An arginine on one of the helices of this target, a DUF960 domain-containing protein from Paenibacillus, offers a binder both a positive charge and a long stem to pack against. The starting design is a 93-residue minibinder.

Target: MSSSFGSKRYVSRGVNKIVSPELQLTLRALVDEQVRNGLEMDYLQIFDLSIGEVHGRKVQKVMHRQEQPVRCKETILPSVRKPVNMTVWVIDSGDYVTMLLPSEY

Starting binder: QKDLIEFPLDGKEVFLALFPKDDKIAKSVSKIFDMAKKAKSKKEAKKVIKKLKKLAKKAEKIKDEDLKFKIALVINLILSQLESKGFNVKELQ

Folding the sequences together gives this model.
């Protein structure tokens, strides 16, 4: 019996075309970290990705949030080669875990 | 809609691409990835976790924040690999 977000994992072609593999792995690791820490997980994990600037250099800001229970955590990623502005979802459907765009749902 | 790609379980190749060719840390991490992928017993999983603890301790002394982040990412990925195989990582530490 798999834990939350532990089933077979997929990424949509829409996400894969735009979000670098490095960033994809980072988003998945952030979900896994919260599961490992025993936090209560909503089936829908929301990543609001935005481009920020620190000391004149572009950085990737990641706002990791969920609605039930409400949780919100910002991570700032140094040295991401292709930072993006967009929203990505990670959904635990039971038999599958999918990383996708909201428009693909 | 069938526009889904199977997500790589270990991320080893993606992670290694972030490092220069022949990088010492990348080579060490590659070996730990392989050990985690092959682990079949609690004893083997504990050995991986012990190596990850050593890696984390080395990372505490690194001043390069980009490198520290990459190491933290890979530790998380390898722990996730062990969990995907059914190991209770918290119990084995």

That arginine is the target's R36. The binder's fourth helix lies across it and nearby T26, A29 and D32, while the binder's first strand pairs with the target's strand around V11. All structures and outcomes here are computed, not measured. Each variant is built on the incumbent, the best design so far.

## N76H+L79V

This variant's predicted hold on the target is looser than the incumbent's, so it is dropped. Binder H76 keeps a hydrogen bond to target R36 but loses the one to target A29's backbone. The shorter V79 hardly reaches R36, and binder S80 stops bonding to it. Either mutation could be responsible.

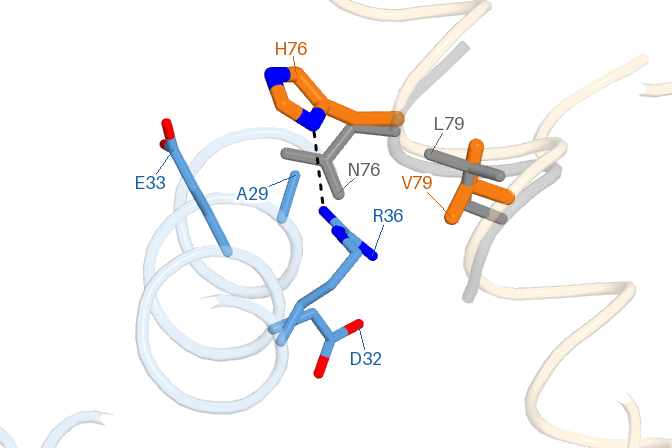
N76H+L79V near target A29 and R36, with old side chains gray, new ones orange and target residues blue. The close-ups each come from a single predicted structure, whose polar contacts are dashed; the text follows the consensus of the predictions, so the two can differ.

## E6I

E6I performs worse than the incumbent in the prediction and is discarded. The binder's glutamate packs on target K8 and Y10 and forms a salt bridge with K8. Isoleucine generally suits strands, but it retains only the Y10 contact, so losing the lysine partner is the likely cost.

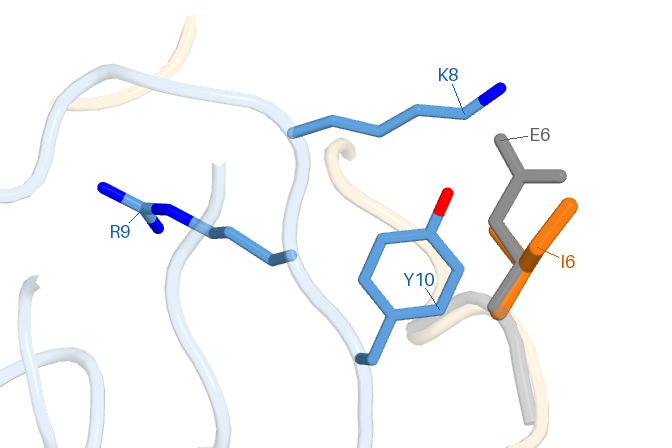
E6I beside target K8, R9 and Y10.

## D3N+I5S

This pair should bind less tightly than the incumbent and is not kept. Backbone pairing with target R13 and V11 survives. Binder N3 adds packing on R13, while S5 trades packing on target N16 for another hydrogen bond to V11's backbone. Binder E6 and F7 also lose target Y10, suggesting a less snug strand.

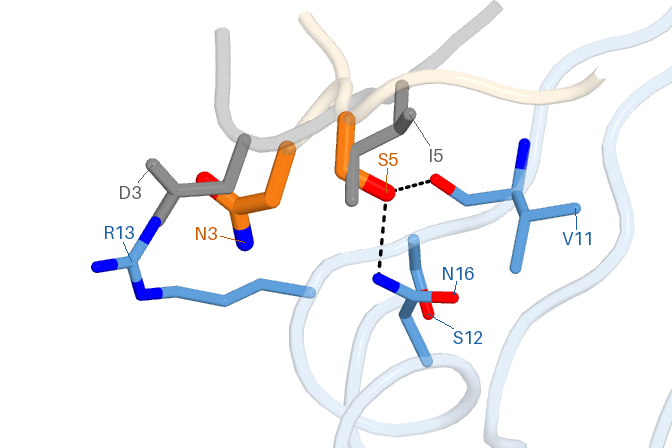
D3N+I5S along target V11, R13 and N16.

## N76M

With N76M, the target is predicted to be engaged as well as by the incumbent, which stays. Methionine still packs on target A29 but gives up asparagine's hydrogen bonds to that residue's backbone and to target R36. Those bonds appear dispensable here.

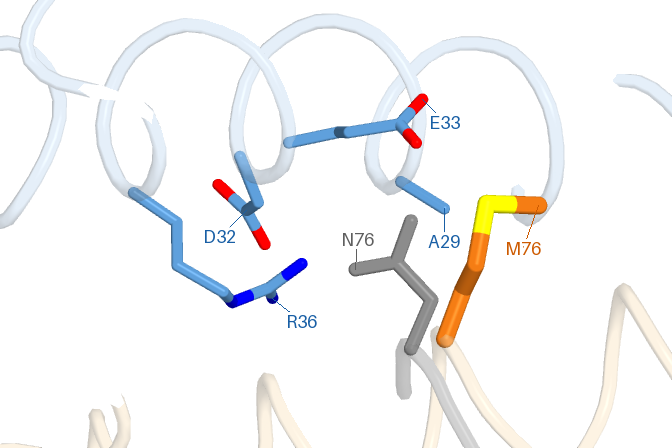
N76M near target A29 and R36.

## L73F

The modelled grip of L73F is weaker than the incumbent's, and leucine remains. The ring keeps the contact with target T26 and adds target L25, while binder D3 gains a salt bridge to target R13. These gains do not explain the decline.

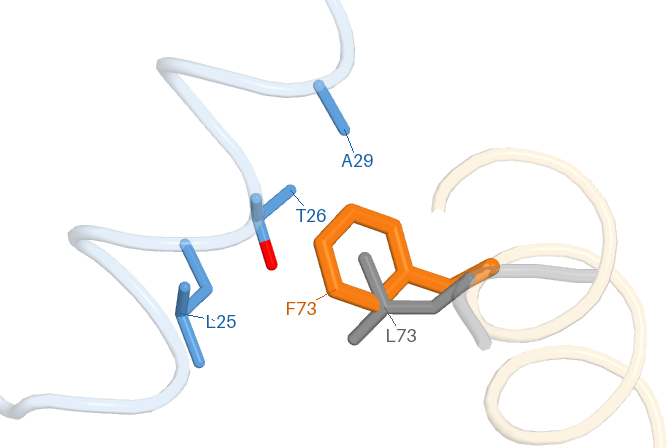
L73F beside target L25, T26 and A29.

## K2P+L77V

This variant is predicted to outperform the incumbent and replaces it. Binder P2 packs on target E104, where lysine had no steady contact, whereas V77 only grazes target L25, which leucine packed against.

Elsewhere, binder D3 forms a salt bridge with target R13, and binder I5 and F7 gain target V11 and M99, respectively. Binder E6 loses target Y10, and binder V14 loses target P21 and L25. Proline may steady the start of the strand, but neither mutation is tested alone.

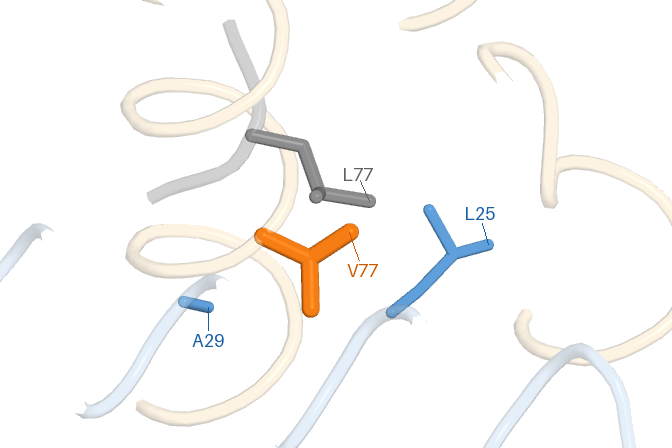
L77V beside target L25 and A29.

## L79K

L79K is expected to bind more tightly than the incumbent and is carried forward. Like leucine, the binder's lysine packs on target R36, but it also brings a like charge close. Its long stem may preserve packing while its tip reaches water, though the contacts do not account for the gain.

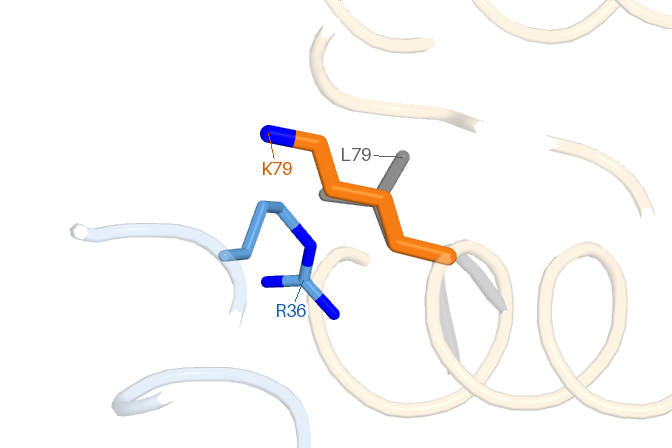
L79K next to target R36.

## K70Y

With K70Y, modelled engagement matches the incumbent's, so the mutation is left behind. The binder's lysine just brushes target S79; tyrosine hydrogen-bonds to it and packs on target P78. Binder D66 also gains P78 and a salt bridge to target R57. The richer interface brings no clear benefit.

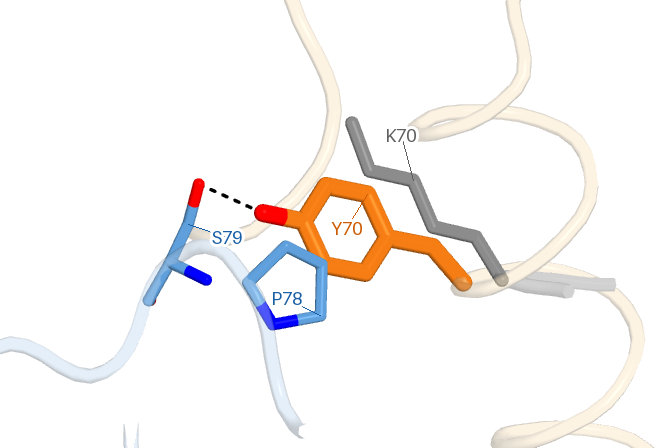
K70Y beside target P78 and S79.

## I5F

The predicted hold of I5F is neither firmer nor looser, and the incumbent stands. Phenylalanine preserves backbone pairing with target V11 and packing on target R13, while exchanging packing on V11 and N16 for the target's S12. Either bulky hydrophobic side chain seems acceptable.

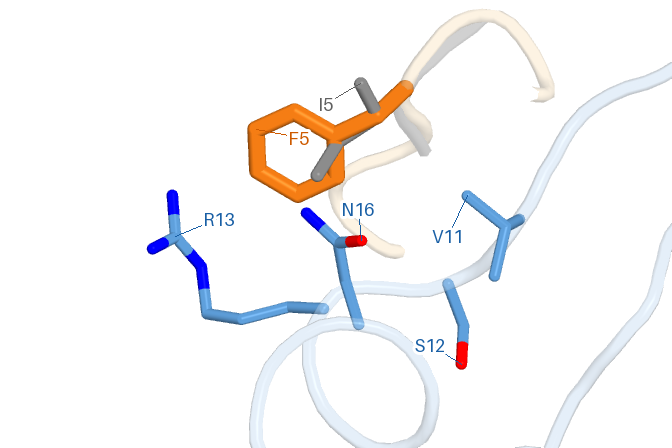
I5F along target V11, S12, R13 and N16.

## K70L

K70L does better than the incumbent in the model and takes over. Leucine has no steady target contact, lacking even lysine's faint touch on target S79, so direct contacts offer no explanation. It may favor the binder's helix more than lysine or tyrosine does, but that is an inference.

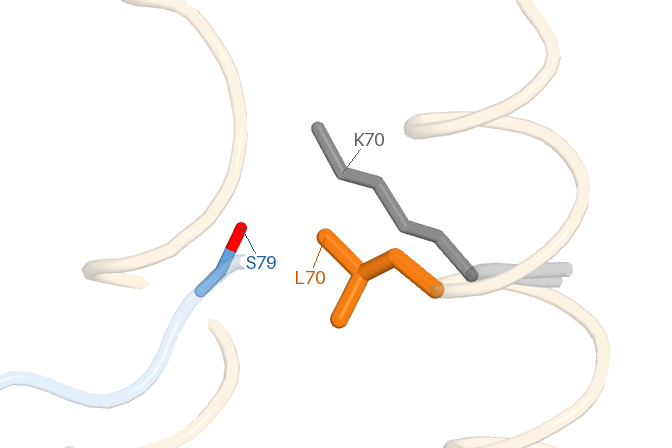
K70L near target S79.

## F7H

F7H should bind about as well as the incumbent and is not adopted. Histidine keeps the backbone bond to target R9 and packing on target R9, Y10, V11, Q24 and R28. It loses target L25 and M99 but hydrogen-bonds to Q24, which may compensate in this partly polar pocket.

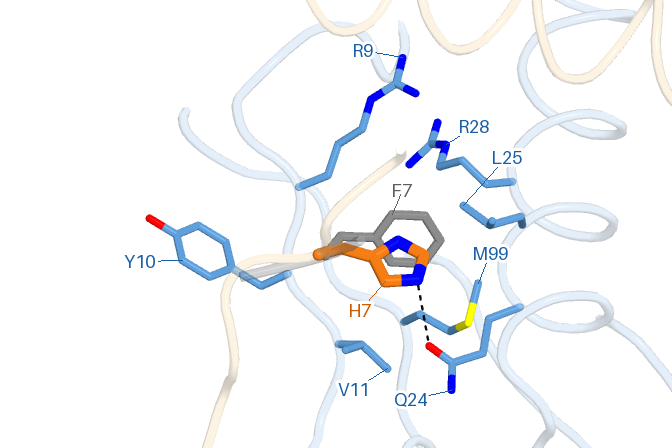
F7H among target R9, Y10, V11, Q24, L25, R28 and M99.

## F69L+N76Q

With this pair, predicted engagement is level with the incumbent's, and neither mutation is kept. The smaller binder L69 retains target P78 but loses target T75 and L77. Binder Q76 loses target A29 while still packing on target E33 and bonding to R36. Both positions seem to allow some latitude.

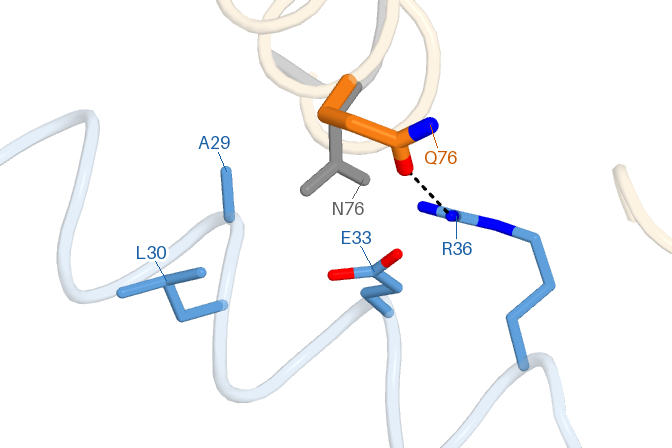
N76Q near target A29, E33 and R36.

## E83H+V89Y

This variant's computed hold is looser than the incumbent's, so it is set aside. Binder E83 forms a salt bridge with target R36, despite lying near the like-charged target D32. Histidine gives that up, bonding to target S3 and packing on D32 and V35. Binder Y89 packs on R36, which valine scarcely reaches. The lost bridge is a plausible cause, but it is not isolated.

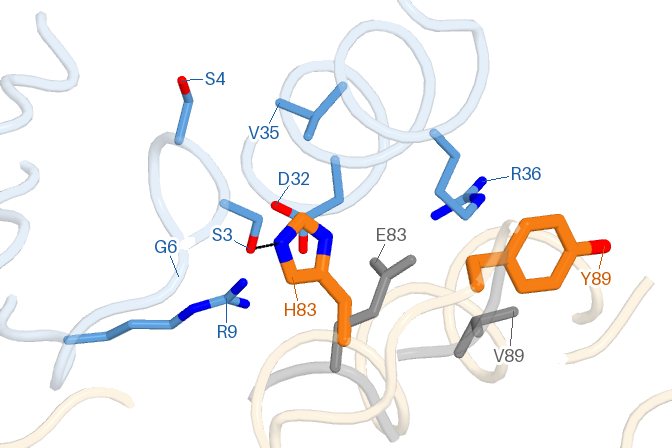
E83H+V89Y near target S3, D32, V35 and R36.

## L4M+E6I

This pair is predicted to perform far worse than the incumbent and is rejected. In the incumbent, binder L4 packs on target Y10, S12 and T98, and binder E6 on target K8. The variant cannot be placed reliably, so its contacts are unknown. E6I was already unfavorable in an earlier background, so L4M cannot take all the blame.

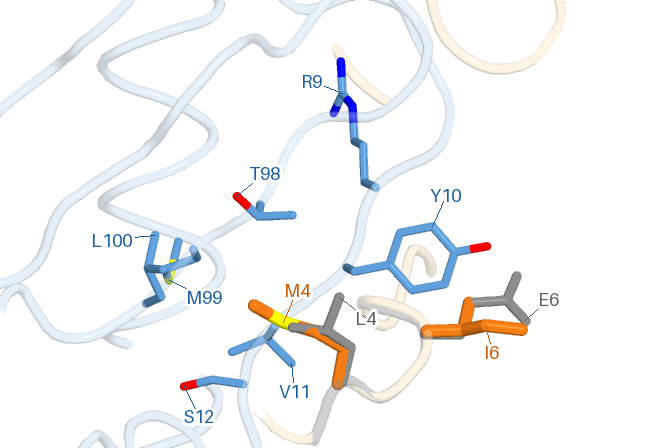
L4M+E6I with target Y10, S12 and T98.

## F69Y

F69Y is expected to bind as well as the incumbent, which is retained. Tyrosine keeps the packing on target L77 and P78 but loses target T75. Its added hydroxyl finds no hydrogen-bond partner on the target.

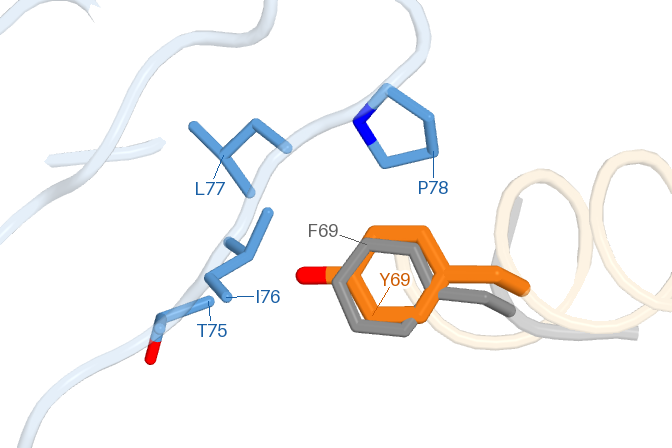
F69Y beside target T75, L77 and P78.

## L73Q

With L73Q, the target is predicted to be engaged better, making this the new incumbent. Glutamine keeps leucine's packing on target T26, adds a hydrogen bond to it and reaches target L77. Binder L70 now touches target S79, while binder F69 loses target T75 and L77. Threonine's hydroxyl probably favors a polar partner, which neither leucine nor phenylalanine supplies.

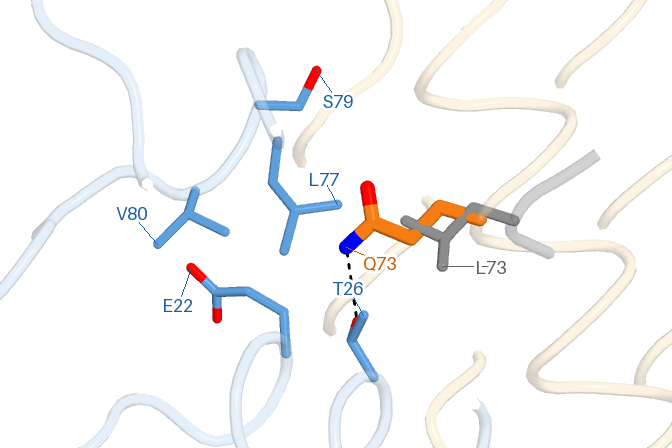
L73Q near target T26 and L77.

## P8K

The predicted hold of P8K is about the same, so the incumbent stays. The binder's proline lightly touches target Q24 and L25, and lysine makes no steady contact. Binder L9 picks up those residues and target P21, while binder F7 loses target M99, apparently an even exchange.

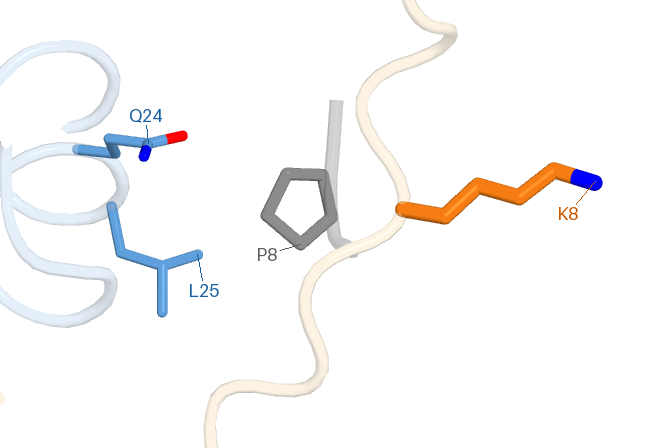
P8K near target Q24 and L25.

## What the predictions favor

The best design carries K2P+L77V+L79K+K70L+L73Q. It has a confidently modelled interface and is predicted to bind far better than the start.

Final binder: QPDLIEFPLDGKEVFLALFPKDDKIAKSVSKIFDMAKKAKSKKEAKKVIKKLKKLAKKAEKIKDEDLKFLIAQVINVIKSQLESKGFNVKELQ

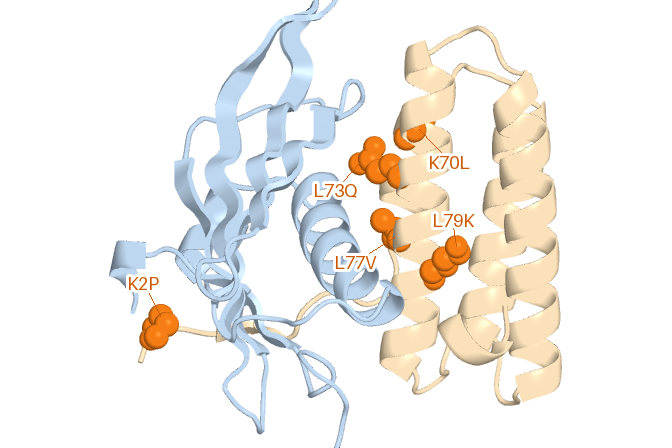
The final complex, with the target pale blue, the binder pale orange and side chains that differ from the start as orange spheres.

The predictions favor a binder strand paired with target R9, V11 and R13. On the binder, keep leucine at 4, a bulky hydrophobic residue at 5, glutamate at 6 facing target K8, and a ring at 7. Proline at 2 and valine at 77 are supported only together.

On the binder's fourth helix, they favor leucine at 70, glutamine at 73 to bond with target T26, and lysine at 79 against target R36. Binder S80 bonds to target D32, and E83 supplies a salt bridge to R36 that seems worth keeping. Binder positions 8, 69 and 76 look more forgiving.

Avoid isoleucine at binder 6 and phenylalanine at 73. Be wary of shrinking binder 5 or 79, or removing the acid at 83, although each of those accompanies another mutation. Extra contacts alone do not reliably improve predicted binding to this target.